# Side-chain swaps in a nanobody against phosphomevalonate dehydratase small subunit

The target is the phosphomevalonate dehydratase small subunit.

Target sequence: MRIAGRPVSEGVARGQVLLSREPITFFGGVDPKTSEVVEPSHPLKGEKLAGKILVFPHSKGSTVGSYVLLRMAKRGVAPAGVVTVRPDEVVIIGCIISGIPSMTGIDEASLGKIRPGSLAEIRVGRSHAELVLYE

Starting nanobody (VHH), numbered sequentially along the chain: QWQLVESGGGLVQAGGSLRLSCTASGFTSIPIYTGWYRQTAGNEREWVAFILRRGNTLYADSVKGRFTISRDNAKNTVYLQMNSLKPEDTAVYYCATLRRSGGYIRTYWGQGTPVTVSS

A model of the two together, with the target as the first chain:
Amino acid sequence: MRIAGRPVSEGVARGQVLLSREPITFFGGVDPKTSEVVEPSHPLKGEKLAGKILVFPHSKGSTVGSYVLLRMAKRGVAPAGVVTVRPDEVVIIGCIISGIPSMTGIDEASLGKIRPGSLAEIRVGRSHAELVLYE
Amino acid sequence: QWQLVESGGGLVQAGGSLRLSCTASGFTSIPIYTGWYRQTAGNEREWVAFILRRGNTLYADSVKGRFTISRDNAKNTVYLQMNSLKPEDTAVYYCATLRRSGGYIRTYWGQGTPVTVSS
């Protein structure tokens, strides 16, 4: 299955999909040392973002969250790729400054079609971006 | 010395249009992005639109379909075409550019240009 979107940060990466239908708070909600989701009551609480193709609707919380992504990248624990439904300043800035392949603007209905834990490849070029899911 | 100079703000009726300009000069680095933010009194600056180094454009949901960001590299100028303006678009509009500065990544801000949309 292939899901199209808009390019944010160029690159190609593979990893298991980590899917959330809930927004993610990076500043205060993700530990930058371990990449663990620590926000209370979040569906992904306890999961680590490191090496995953992270798929979620958008971030919430402080724009300082872009630097949480950068800190994870400097420690080698960042997501391998990031996909959002809506364009989102925190993710856009964070992925660009961290060199994390990223795309946005996927159809929200596509979230329901993604099997959690599937192997995926994110492919982000200059003018096109797609998420390729392997089953 | 670097400068970011916004222009094109003013008073306009709801449903109307304005075009903002942001001219950059005196920077020694290539932009990672250039874009627009806006701010109402008592609130944090809200992101509006980015144009990335390679020309990709990204928009906040609140302005998608109504606003268009574009760039003229020969003039070092980024434009924001604002159509179908609403009273809630009333704000001070700031040009911002993200660039590398001495091993750091830094956002540079213009002085702001006021936009008022009357009903």

Nothing here comes from a binding experiment: every structure and outcome is a computed prediction.

## 1. Arg54Glu

Arg54, in the binder's CDR2, forms a salt bridge with target Glu10 and rests against the like-charged target Arg126. Is binding tighter or looser after Arg54Glu?

Looser, the prediction says, so the starting design remains the current lead. The variant has no reliable modelled pose, but a plausible cause is that glutamate turns the attraction to Glu10 into repulsion.

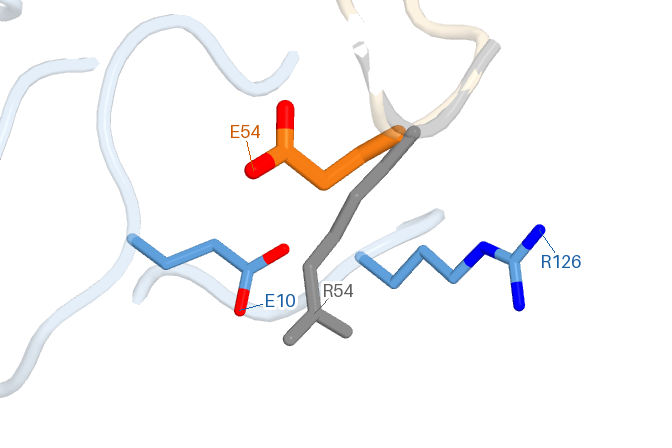
Arg54Glu is overlaid on the earlier pose near Glu10 and Arg126, with the old side chain gray, the new one orange and target residues blue. The close-ups each come from a single predicted structure, whose polar contacts are dashed; the text follows the consensus of the predictions, so the two can differ.

## 2. Leu58Met

The binder's CDR2 residue Leu58 sits against Ile92 in a target helix. Does Leu58Met leave binding better or worse than in the current lead?

Far worse, by prediction. The complex cannot be placed with confidence, so the new contacts are unknown. Methionine is also hydrophobic, but its longer, more flexible chain may fit less well than branched leucine.

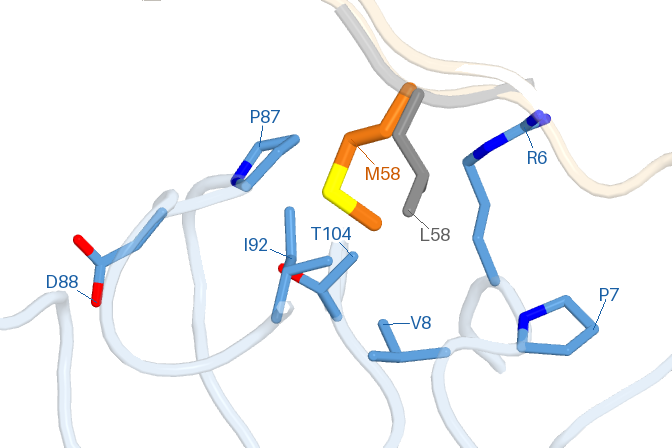
Leu58Met is overlaid on the earlier pose among target residues including Val8, Pro87 and Ile92.

## 3. Phe50Tyr

Phe50, also in CDR2, lies against target Ile92 and Ile93. What is the expected outcome of Phe50Tyr relative to the current lead?

Binding is likely to be greatly impaired, and no dependable pose emerges. Tyrosine adds only a hydroxyl, which suggests that this hydrophobic spot lacks either the room or a hydrogen-bond partner for it.

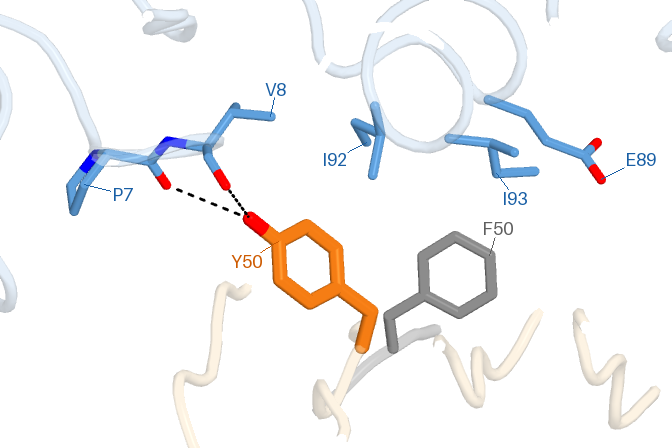
Phe50Tyr is shown with target Pro7, Val8, Glu89, Ile92 and Ile93.

## 4. Leu98Val

Consider Leu98Val in CDR3, where the leucine only grazes target Ile97. Does it raise, lower or preserve binding?

It lowers predicted binding sharply and leaves the pose uncertain. So slight a contact does not explain the loss. Leucine may help shape the binder's own surface in a way that the shorter valine cannot.

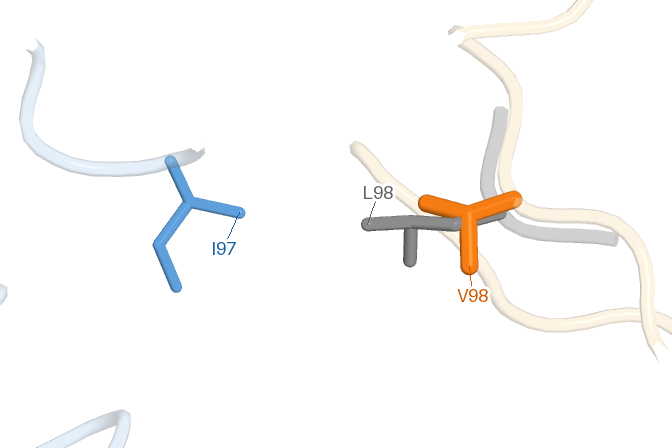
Leu98Val is overlaid on the earlier pose beside target Ile97.

## 5. Tyr33Leu

Tyr33, in CDR1, presses on target Ile93. Does Tyr33Leu make this nanobody a better binder?

Yes, it is predicted to be a far better one, and the variant becomes the current lead. Leu33 only brushes target Ile93 and Ile96, so added contact does not account for the gain. Perhaps removing a bulky ring with a polar tip lets neighbouring binder residues settle onto the hydrophobic helix.

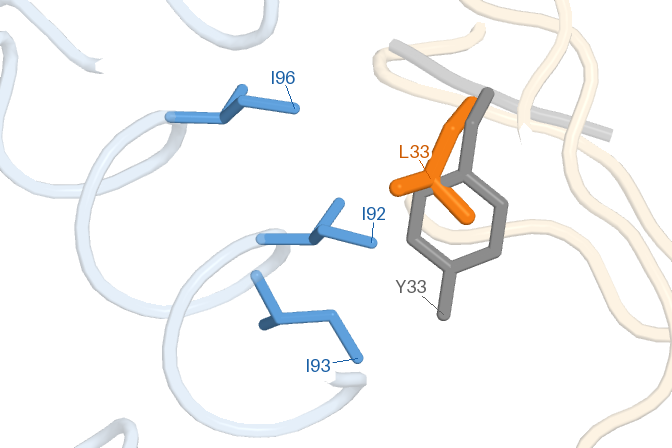
Tyr33Leu is shown with target Ile92, Ile93 and Ile96.

## 6. Phe50His

In the current lead, which now carries Leu33, Phe50 touches target Glu89, Ile92 and Ile93. Is binding tighter or looser after Phe50His?

Much looser, as modelled. Of those partners, His50 keeps only Ile93. Histidine is flat and aromatic too, but its smaller, more polar ring probably covers the isoleucines poorly and costs more to remove from water.

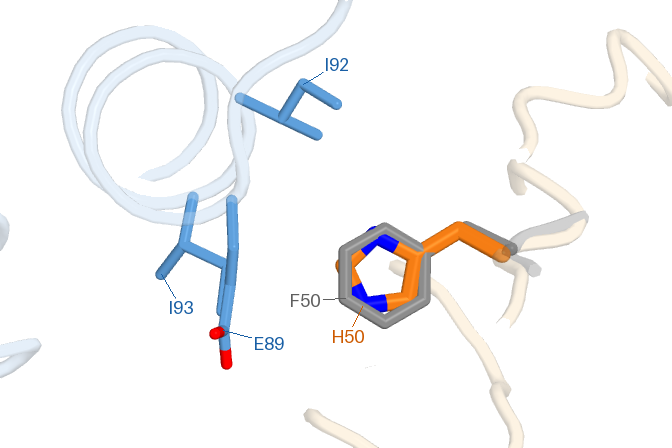
Phe50His is shown with target Glu89, Ile92 and Ile93.

## 7. Phe50Leu

Phe50Leu puts an aliphatic side chain in place of the same ring, which spans target Glu89, Ile92 and Ile93. Does it leave binding better or worse?

The computed binding is far worse. Leu50 holds on to Ile92 but loses Glu89 and Ile93. Hydrophobicity alone seems insufficient here, and the reach and broad face of the phenyl ring probably matter as well.

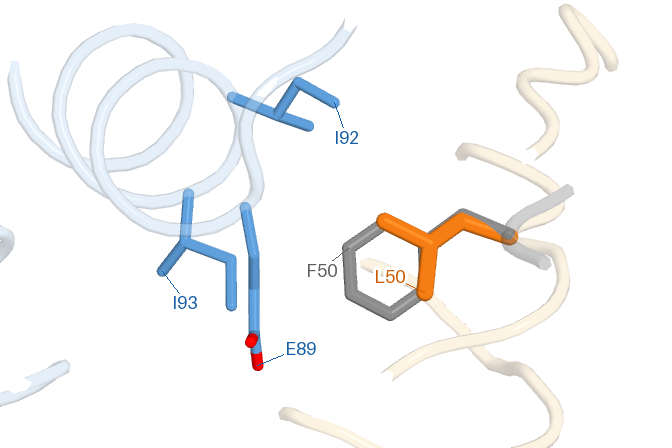
Phe50Leu appears beside target Glu89, Ile92 and Ile93.

## 8. Leu52Val

Leu52, in CDR2, contacts both Val8 on a target strand and Ile96 on the target helix. How is Leu52Val expected to compare with the current lead?

Binding is likely to be severely impaired. There is no trustworthy pose to inspect, but valine is a carbon shorter and branches next to the backbone, so it may fail to bridge strand and helix.

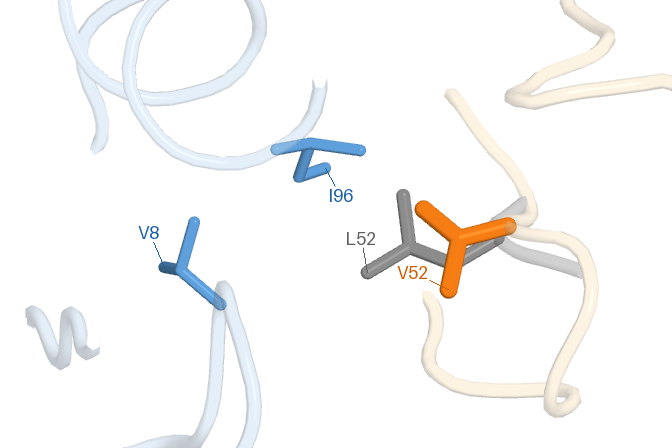
Leu52Val is overlaid on the earlier pose with target Val8 and Ile96.

## 9. Phe50Val and Arg54Ile

Consider Phe50Val together with Arg54Ile. The binder's Phe50 covers target Glu89, Ile92 and Ile93, while its Arg54 makes a salt bridge with target Glu10 and a backbone hydrogen bond to target Arg126. Does the pair raise, lower or preserve binding?

It lowers predicted binding greatly, with no reliable pose. Neither swap can be blamed alone, although losing the phenyl ring would fit the other results at position 50.

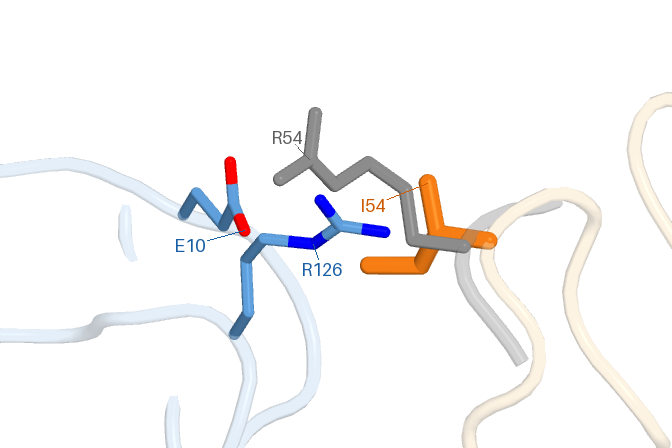
Arg54Ile is shown with target Glu10 and Arg126.

## 10. Phe50Lys

Phe50Lys brings a positive charge to the place where the binder's ring meets target Glu89, Ile92 and Ile93. Does it make a better binder?

No, the prediction is for a far worse one, whose placement on the target is uncertain. Lysine could in principle pair with Glu89, but a flexible, charged chain is probably a poor cover for the isoleucines.

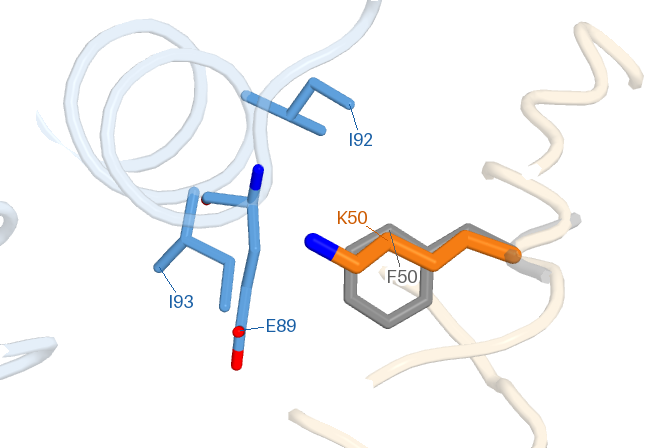
Phe50Lys is overlaid on the earlier pose near target Glu89, Ile92 and Ile93.

## 11. Arg53Gly and Asn56Thr

In CDR2, Arg53 has no consistent contact with the target, and Asn56 hydrogen-bonds to the backbone of target Arg126. Is binding tighter or looser after Arg53Gly plus Asn56Thr?

Tighter, by prediction, and both swaps join Leu33 in the current lead. Gly53 has no steady partner either, whereas Thr56 rests on target Pro7 and hydrogen-bonds to its backbone. Elsewhere, binder Trp47 gains contact with target Asp88, and binder Leu58 with target Pro87. Threonine may anchor CDR2 to the strand and glycine may let the loop relax, but their contributions cannot be separated.

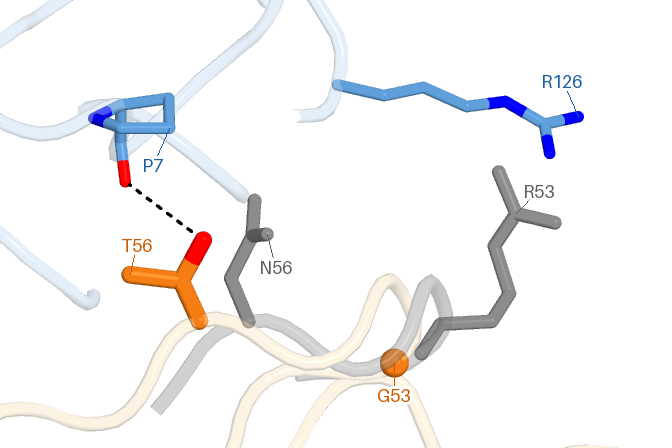
Asn56Thr and Arg53Gly are shown with target Pro7 and Arg126.

## 12. Arg54Met

In this new lead, the binder's Arg54 lies against the positively charged target Arg126 and no longer shows its salt bridge to target Glu10. Does Arg54Met leave binding better or worse?

Better, as modelled, and Met54 is carried into the current lead. It nestles against target Pro7, Val8, Glu10 and Arg126. A neutral, flexible chain probably suits a site flanked by both charges, since it can fill the space without repelling Arg126, as arginine may, or Glu10, as glutamate may.

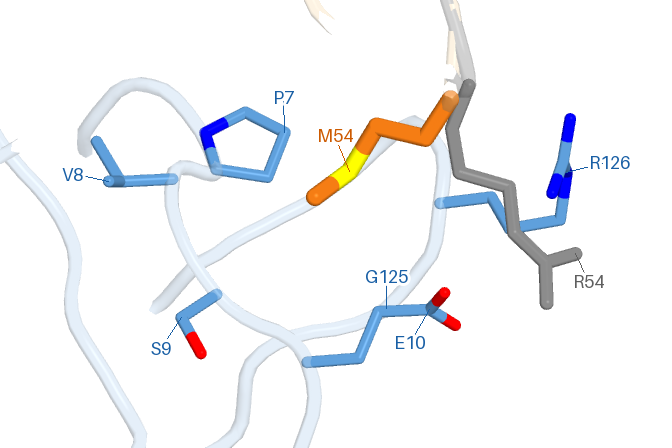
Arg54Met is shown among target Pro7, Val8, Ser9, Glu10, Gly125 and Arg126.

## 13. Ile105Ala

Ile105, in CDR3, leans on target Ile97. What outcome is expected from Ile105Ala relative to the current lead?

Binding is likely to be comparable, and the lead keeps its isoleucine. Ala105 scarcely reaches Ile97, which suggests that this hydrophobic contact contributes little to the interface.

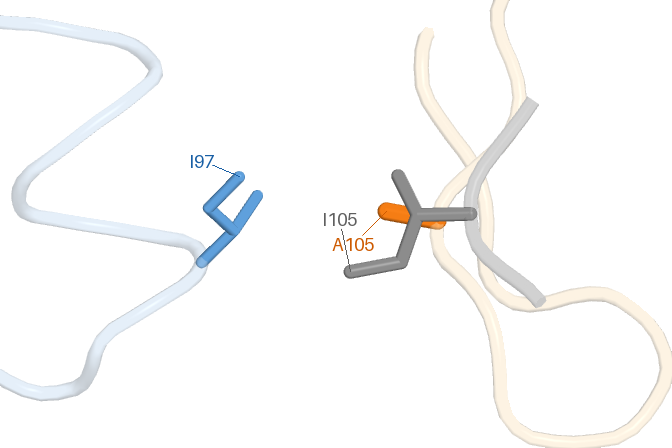
Ile105Ala appears beside target Ile97.

## 14. Leu58Trp

Consider Leu58Trp, at a binder position now touching target Pro87 and Ile92. Does it raise, lower or preserve binding?

It lowers computed binding by a wide margin. Trp58 keeps both partners and adds target Arg6, Val8 and Thr104. However, binder Leu52 loses target Val8, and binder Met54 loses target Val8 and Glu10. The large ring seems to win its contacts by displacing other parts of CDR2.

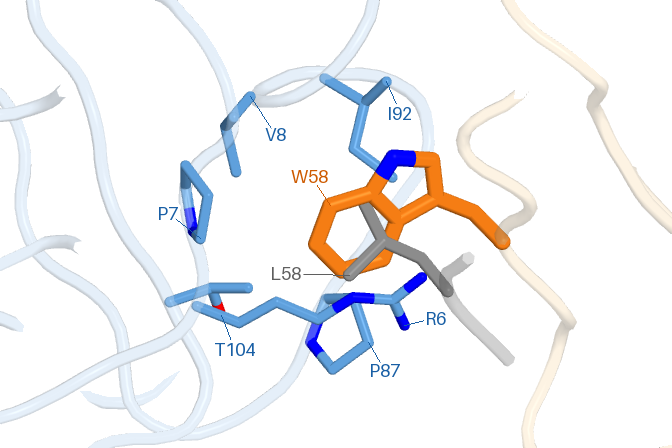
Leu58Trp is shown among target Arg6, Pro7, Val8, Pro87, Ile92 and Thr104.

## 15. Thr56Arg

The binder's Thr56 sits against target Arg6 and Pro7 and hydrogen-bonds to the Pro7 backbone. Does Thr56Arg make a better binder?

No, a much worse one is predicted, and its pose is unresolved. Arginine probably gives up threonine's close hydrogen bond while bringing bulk and positive charge near target Arg6 and Arg126.

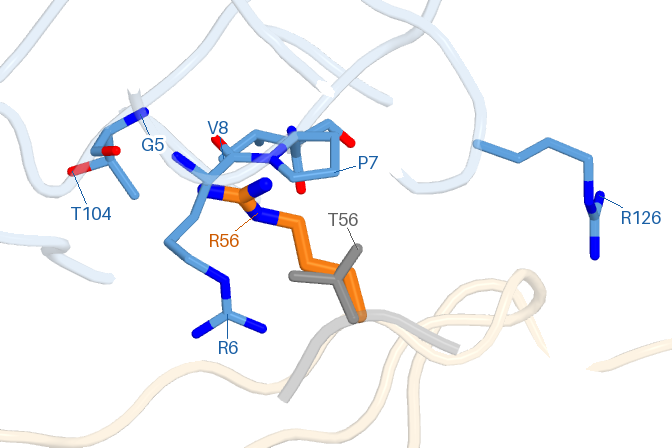
Thr56Arg is overlaid on the earlier pose near target residues including Arg6, Pro7 and Arg126.

## 16. Thr57Glu

Thr57, in CDR2, uses its backbone to hydrogen-bond to target Arg6. Is binding tighter or looser after Thr57Glu?

Neither, really: predicted binding is about the same, and the swap is not kept. Glu57 makes the same backbone bond and forms no salt bridge with Arg6, which may be why the negative charge brings no clear benefit.

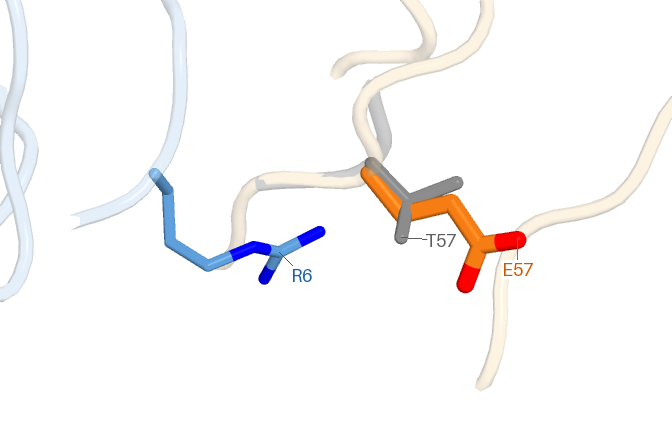
Thr57Glu is shown with target Arg6.

## 17. Thr57Ile

Thr57Ile puts a hydrophobic side chain on the same binder residue, whose backbone bonds to target Arg6. Does it leave binding better or worse?

Neither, as modelled binding looks about equal, and Thr57 stays. The backbone bond persists. Binder Leu58 gains target Thr104, while binder Phe50 loses target Ile93 and the framework's Asp61 loses its packing against target Arg86. The main chain appears to matter more than the side chain at position 57.

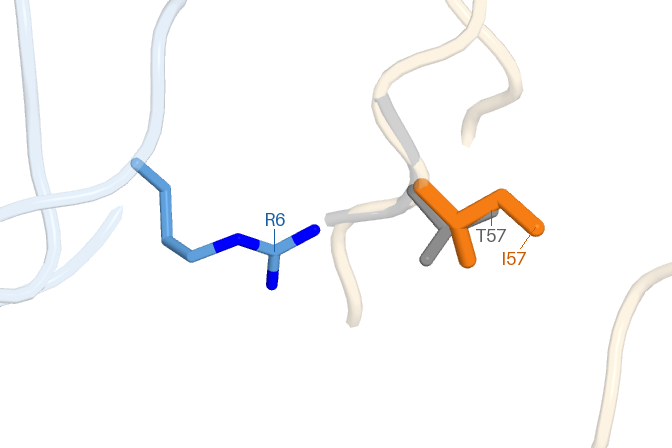
Thr57Ile appears beside target Arg6.

## 18. Ile32Trp

Ile32, in CDR1, makes only glancing contact with target Ile96. How is Ile32Trp expected to fare against the current lead?

Binding is likely to be similar, so the lead is unchanged. Trp32 lies against target Ile96 and Ile97, while binder Asp61 no longer packs against target Arg86. The gain and loss may offset each other, or both may be minor.

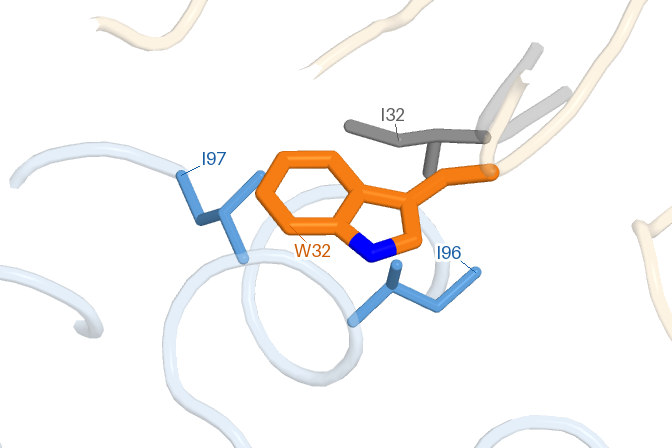
Ile32Trp is shown with target Ile96 and Ile97.

## The best design overall

Variant 12 ranks best, carrying Tyr33Leu, Arg53Gly, Arg54Met and Asn56Thr. It is predicted to bind far better than the starting nanobody, and its interface is modelled with confidence.

Final sequence: QWQLVESGGGLVQAGGSLRLSCTASGFTSIPILTGWYRQTAGNEREWVAFILGMGTTLYADSVKGRFTISRDNAKNTVYLQMNSLKPEDTAVYYCATLRRSGGYIRTYWGQGTPVTVSS

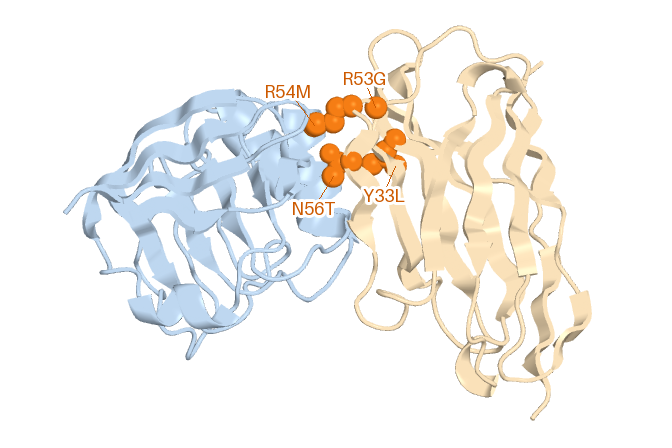
The whole final complex is shown with the target pale blue, the binder pale orange and the side chains that differ from the start as orange spheres.

## What this target wants from a binder

The predictions favor a binder that covers the target's helical Ile92, Ile93 and Ile96 and the nearby strand from Arg6 to Val8, chiefly through CDR2. Shape matters as much as hydrophobicity. Binder position 50 does best with phenylalanine, and positions 52 and 58 with leucine. Leucine is also preferred to tyrosine at 33 and to valine at 98, where it contacts target Ile93 in the final model.

Toward the target's Arg6, Glu10 and Arg126, the predictions favor neutral binder side chains: methionine at 54, and threonine at 56 in combination with glycine at 53. The binder's framework adds Tyr37, hydrogen-bonded to target Glu89; Trp47, lying across target Pro87, Asp88, Glu89 and Ile92; and Asp61, salt-bridged to target Arg86. No variant changes these framework residues, so their preferences are untested. Binder positions 32, 57 and 105 accept the swaps tried with little predicted effect.

The changes to avoid, on these predictions, are a polar or smaller residue at binder position 50, shortening leucine to valine at 52 or 98, a longer or bulkier side chain at 58, a charge at 54 and arginine at 56.